Scientist: The target is an effector-binding domain-containing protein from Microbacteriaceae: MPESAPVVELKPLPAVSLHEVVDTAPGFGPENIAPLIGPLYGRLVPALDQAGVPVRDPSTIYYTGDGSMLDADGTVQVHVGFPAEEGDAGGAFDTVQLEQVPLAATLVHLGTMDGIGDSWMALNAWVEQNGYRFAGACREVYLVSESESQEDWVTELQWPVERIG

The starting nanobody is: EVQLQESGGGLVQAGGSLRLSCAASGSLFSNFIKGWYRQAPGKQREVVAVIDSDGNTEYVDSVKGRFTISRDNAKNTVYLQMNSLKPEDTAVYYCNVRRPDPSGYREWGKGTLVTVSS

Co-folded model of the target and the binder:
């Protein structure tokens, strides 16, 4: 019997500019992604500081492919970014604009990152059950990420979608 | 969640053809990235062909022009048509499905043996 599921919301995503750094994982899954995250923030935050650019919340992690599907697990580019504003100086990071997304399925993950995989699976199940297909790179927006314990963390999962049929 | 079963392997003469099938049960198949992989004795498993949810395909160079991956989402099945088979195509062929999200969900089939005799 299904329990009460987390609430999935369908909404557009606005365009956003990010200062970002990127690394490549050998595939999805926490064993491949998690080891990159700390080092990516550890590259980006000091680079912003050196450039005199303020760190602006929330950070976004988003995932793209590197153009080939031929790897055994499918390599993934892991992007970590903070909001960019016009006039910001450059530095040891790239500045990109993520285009507006007409429709995304979103789900708020509360608490520690240990459970985020289950939240992604719940979002996927909802998307499949409701007649949507995936239509772009998935994202994690870290709305609250202050405590080391992660008990108060709030992360919005975002998956661009299109209706089937 | 998803269970995969390959079929269609067997013994074939060089120059011949085989069609592999991989039937999936469970979740909505259309949203997976689907692929065929192979492993010859004593070698590492290698990718052969991949098809994404939009139907875009990629092939390893050694099979281009000879192999075709396809899918039938209504039947939850992915296929590999193998033509102009060579002895070096001899391997256990596995199908794979995976989701392109951080959960990293993926499943492998049990494999089906293809033997190409010269």

Numbering runs sequentially along each chain, without an antibody scheme. Where do the two meet?

Colleague: The binder's CDR3 loop lies against target Phe28, Tyr63, Trp120 and Trp159. CDR1 meets target Glu128 and Phe134, while CDR2 covers the target loop from Ser68 to Leu70. All structures and binding effects here are computed estimates that await experimental confirmation.

Scientist: Is the binder swap Arg99→Asn worth pursuing?

Colleague: Yes, it's predicted to bind better and becomes the baseline. This CDR3 position gives up a salt bridge to target Glu128 and packing against Asn124, now only grazing target Phe28 and Asn124. However, binder Asn31 gains a hydrogen bond to the backbone of target Phe134, and binder Pro100 packs against that residue. Removing the long, charged arginine may let its neighbours settle.

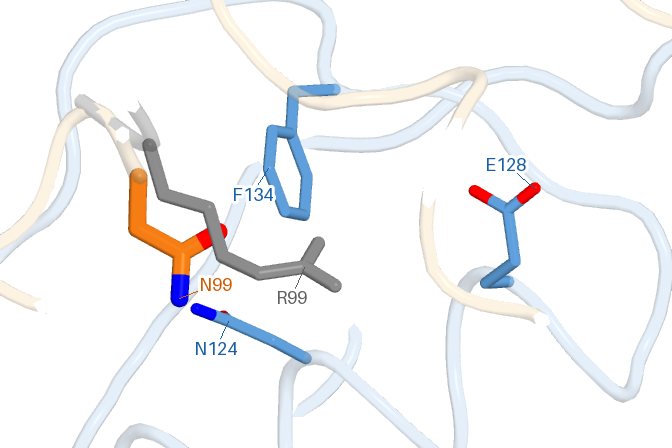
Arg99→Asn, old side chain gray and new orange, with target Asn124, Glu128 and Phe134 in blue. Here and below, any dashes link polar atoms that lie close in one sampled model; a bond that most other predictions lack is treated as absent in the text.

Scientist: What's your best estimate: does Asp101→Tyr strengthen, weaken or preserve binding?

Colleague: Weakens it greatly, by this estimate. The CDR3 aspartate rests against target Trp120 and Trp159 and hydrogen-bonds to Asn124. With tyrosine, no reliable bound arrangement emerges; the ring may be too large.

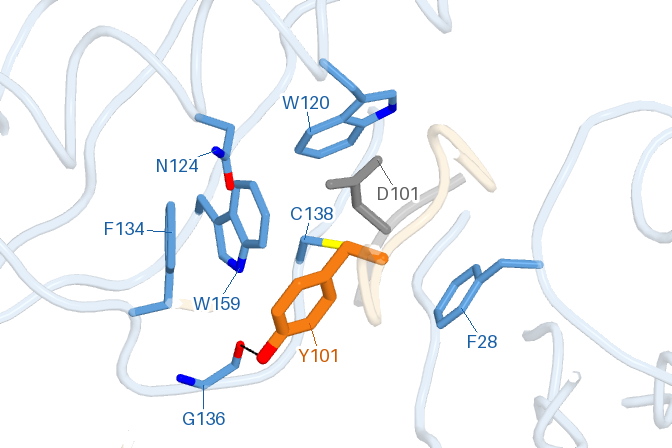
Asp101→Tyr with target Trp120, Asn124 and Trp159.

Scientist: After Tyr105→Arg, does the binder attach better?

Colleague: No, it's expected to attach less well. Either side chain at this CDR3 position contacts target Met121, but binder Asn31 loses its hydrogen bonds to the target backbone at Tyr132 and Phe134. The cost may therefore arise away from the swap.

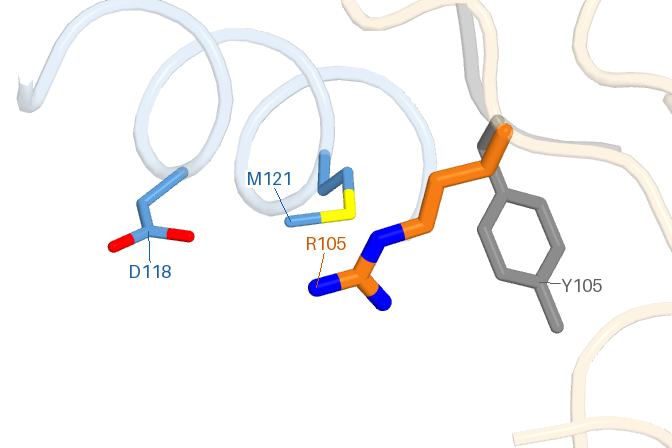
Tyr105→Arg with target Asp118 and Met121.

Scientist: Does Phe29→Tyr reduce affinity?

Colleague: No, predicted affinity seems steady, so the baseline keeps phenylalanine. This CDR1 residue goes from brushing target Glu128 to packing against it and Ala125. Meanwhile, binder Leu28 loses contact with target Ala125, and binder Arg106 loses a hydrogen bond, so gains and losses may cancel.

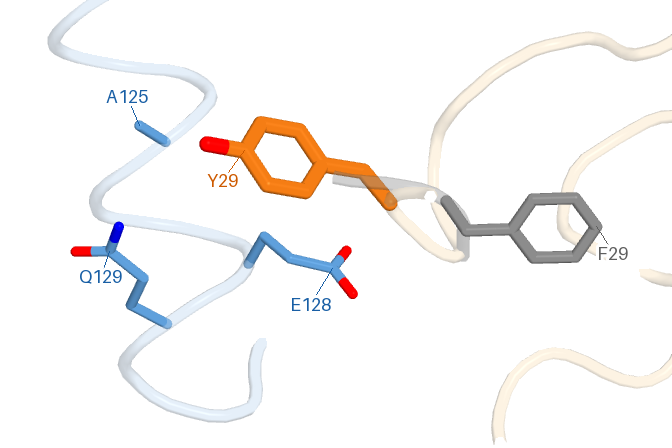
Phe29→Tyr with target Ala125, Glu128 and Gln129.

Scientist: Does Ser103→Asn improve binding, or is it a liability?

Colleague: It's a predicted liability. This CDR3 residue shifts from target Gly117 to Ile33, and despite new contacts elsewhere, binder Asn31 loses its bonds to the target backbone. The smaller serine probably fits better against the helix carrying target Gly117.

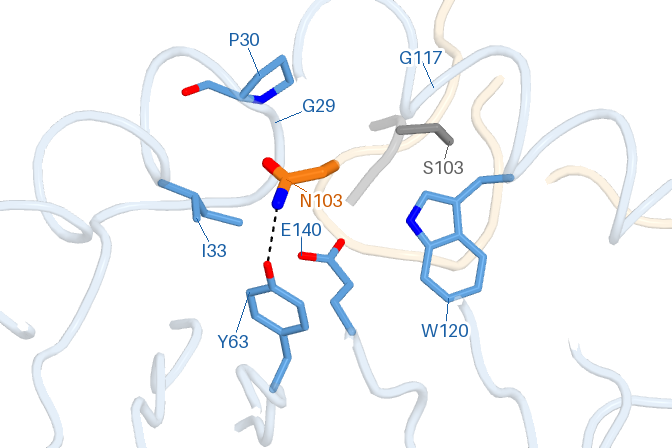
Ser103→Asn with target Ile33, Gly117 and Trp120.

Scientist: Is Pro102→Gln worth pursuing?

Colleague: No, modelled binding is far worse. The CDR3 proline nestles among target Phe28, Tyr63 and Trp120, with a backbone hydrogen bond to target Gly29. The glutamine variant can't be placed reliably. A flexible, polar chain is plausibly a poor substitute for a rigid ring among aromatics.

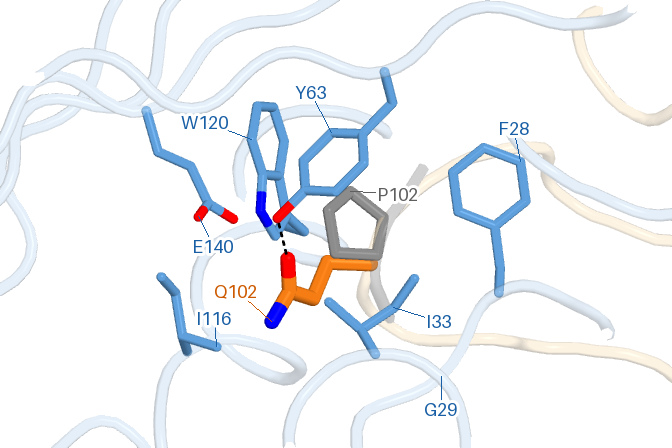
Pro102→Gln with target Phe28, Gly29, Tyr63 and Trp120.

Scientist: Would you estimate that Asn56→Leu strengthens, weakens or preserves binding?

Colleague: Preserves it, by this estimate, and asparagine stays. In CDR2, both residues only skim target Met69, so the added hydrophobic surface seems to go unused.

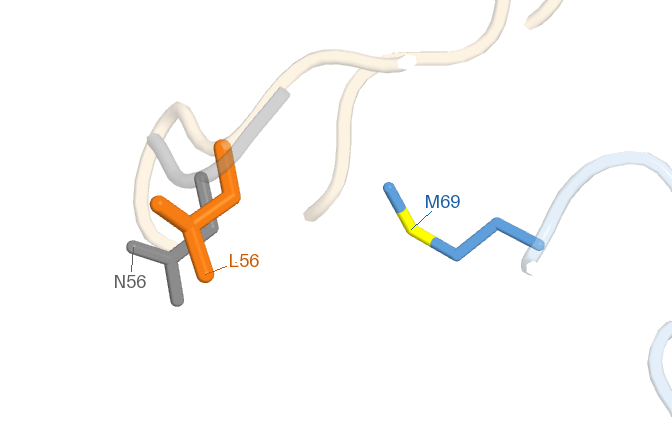
Asn56→Leu with target Met69.

Scientist: With Gly104→Lys, does the binder attach better than before?

Colleague: No, it's predicted to attach far less well. The glycine lightly touches target Phe28 and Gly29, and lysine yields no trustworthy complex. CDR3 may need glycine's small size or unusual backbone angles here.

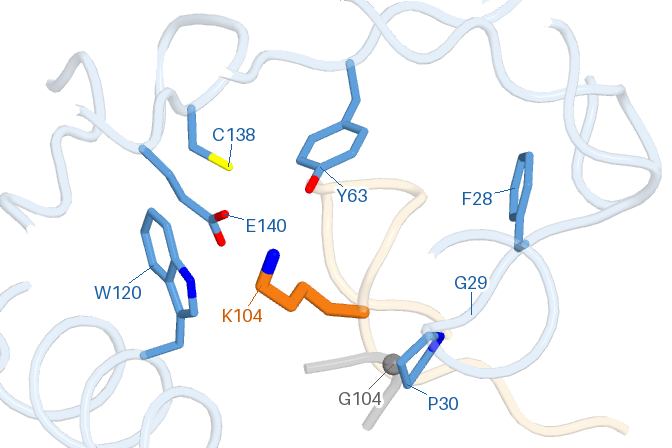
Gly104→Lys with target Phe28, Gly29 and Pro30.

Scientist: Does Gly104→Pro reduce affinity?

Colleague: Yes, computed affinity drops sharply. Where glycine sits beside target Phe28 and Gly29, proline gives no dependable structure to inspect. Its ring restricts the backbone, which could prevent the turn that glycine allows.

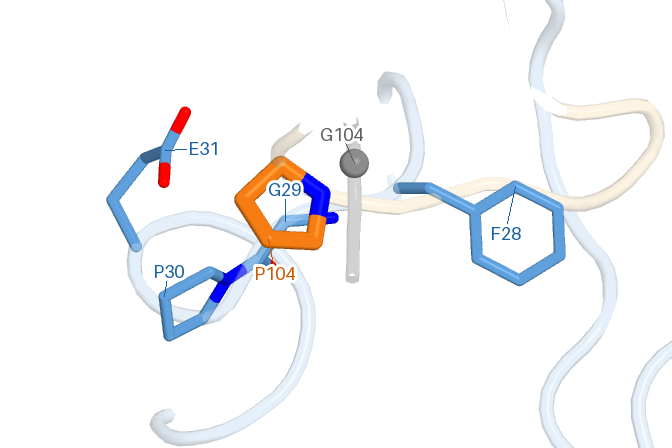
Gly104→Pro, laid onto the baseline's pose, with target Phe28, Gly29, Pro30 and Glu31.

Scientist: Is Asn99→Leu an improvement or a liability?

Colleague: It improves predicted binding and becomes the baseline. Asparagine makes only glancing contact, whereas leucine packs against target Met121, Asn124 and Phe134. Binder Ser103 also gains contact with target Met121. The methionine and phenylalanine offer a nonpolar surface, which likely suits leucine better than asparagine or arginine.

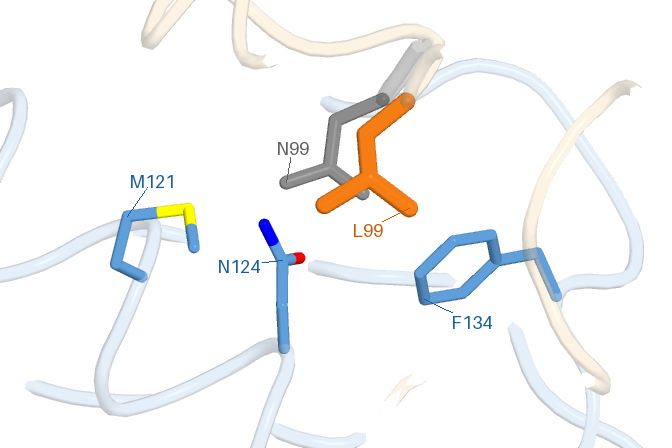
Asn99→Leu with target Met121, Asn124 and Phe134.

Scientist: Is the Ser30→Lys variant worth pursuing?

Colleague: No, it's expected to bind much worse. This CDR1 serine hydrogen-bonds to target Glu128 through both backbone and side chain. Lysine merely rests against that glutamate, and binder Arg106 loses its salt bridge to target Asp73. An opposite charge apparently can't replace well-placed hydrogen bonds here.

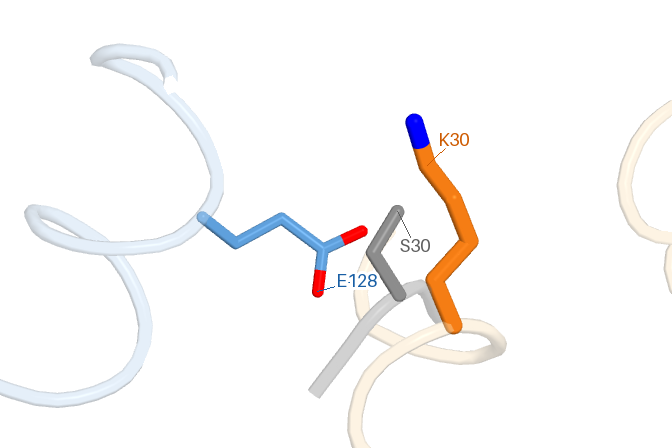
Ser30→Lys with target Glu128.

Scientist: What's your estimate for Ser53→Ile: stronger, weaker or unchanged binding?

Colleague: Stronger, by this estimate, so it joins the baseline. In CDR2, serine scarcely reaches target Phe134, while isoleucine packs against it, plausibly burying more nonpolar surface. Binder Leu28 also gains contact with target Glu128, and binder Glu58 hydrogen-bonds to target Ser68.

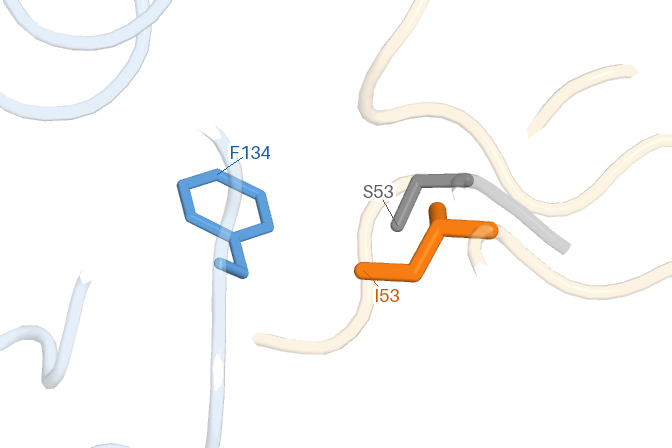
Ser53→Ile with target Phe134.

Scientist: After Leu99→Gln, does the binder attach better?

Colleague: No, less well in the prediction. Glutamine adds a hydrogen bond to target Asn124, but both it and binder Ser103 lose contact with target Met121. Nonpolar packing seems to count for more here than an added polar bond.

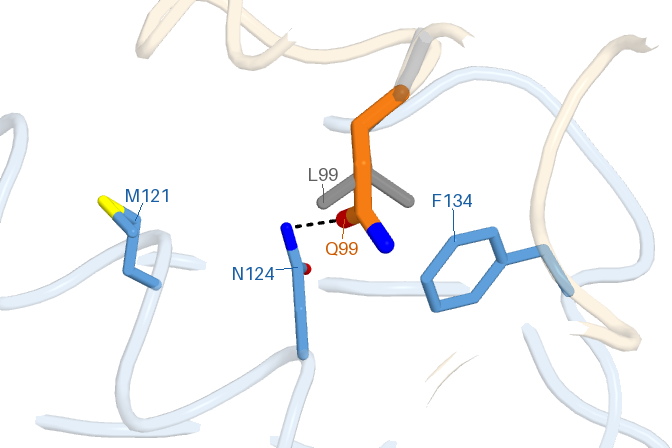
Leu99→Gln with target Met121, Asn124 and Phe134.

Scientist: Does Asp101→Glu reduce affinity?

Colleague: Yes, predicted affinity falls steeply. Glutamate keeps the packing with target Trp120 and Trp159 and the hydrogen bond to Asn124, so its own contacts don't explain the drop. Its extra length may displace the loop, since binder Leu99 loses target Met121 and binder Pro100 loses target Phe134.

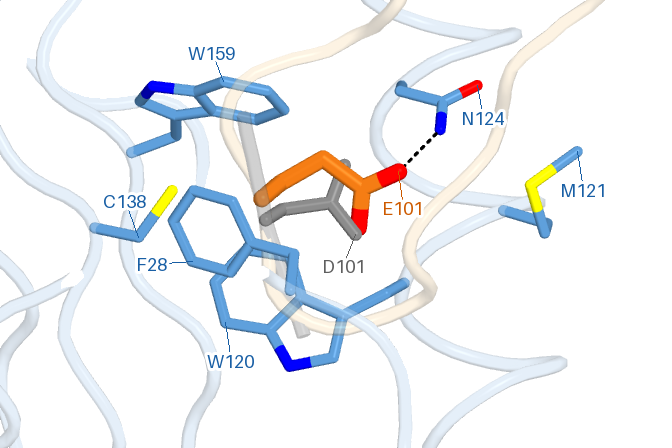
Asp101→Glu with target Trp120, Met121, Asn124 and Trp159.

Scientist: Does Gly104→Arg improve binding, or is it a liability?

Colleague: It's a severe liability, as modelled. Arginine turns glycine's light touch into packing with target Phe28 and Gly29, a hydrogen bond to the former's backbone and a salt bridge to target Glu31. Yet binder Leu28, Leu99 and Pro100 lose contact with target Asn124, Met121 and Phe134, respectively. As with lysine and proline, the loop's fit probably depends on glycine.

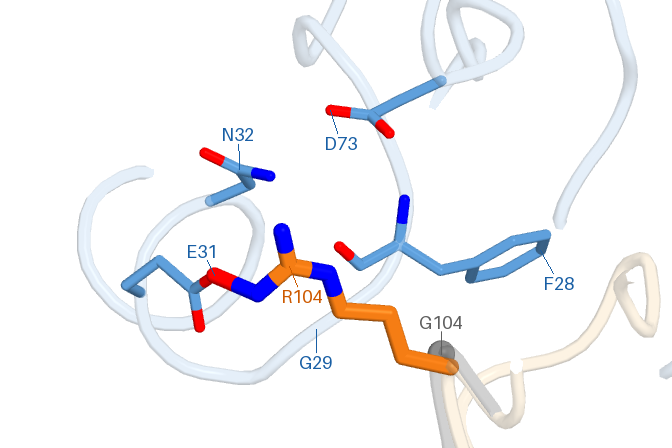
Gly104→Arg with target Phe28, Gly29 and Glu31.

Scientist: Which design comes out best across these steps?

Colleague: The one carrying Ser53→Ile + Arg99→Leu, with a confidently modelled interface and far better predicted binding than the start: EVQLQESGGGLVQAGGSLRLSCAASGSLFSNFIKGWYRQAPGKQREVVAVIDIDGNTEYVDSVKGRFTISRDNAKNTVYLQMNSLKPEDTAVYYCNVRLPDPSGYREWGKGTLVTVSS

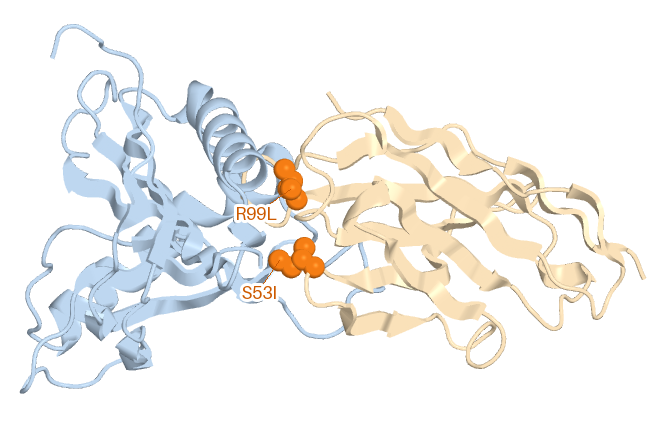
The final complex, target pale blue and binder pale orange, with Ser53→Ile + Arg99→Leu as orange spheres.

Scientist: So what does this target want from a binder?

Colleague: The predictions favor hydrophobic side chains at binder positions 53 and 99: isoleucine against target Phe134, and leucine against target Met121 and Asn124. In CDR3, they favor short Asp101 and rigid Pro102 against the target's aromatics, followed by small Ser103, Gly104 and aromatic Tyr105. In CDR1, they favor keeping the hydrogen bonds from Ser30 and Asn31 to target Glu128, and from binder Asn31 to the target backbone.

They argue against enlarging binder residues 101 or 103, replacing Pro102 or Gly104, or placing long, positive side chains at 30, 99 or 105. A new salt bridge or hydrogen bond isn't expected to help if it disturbs the surrounding fit.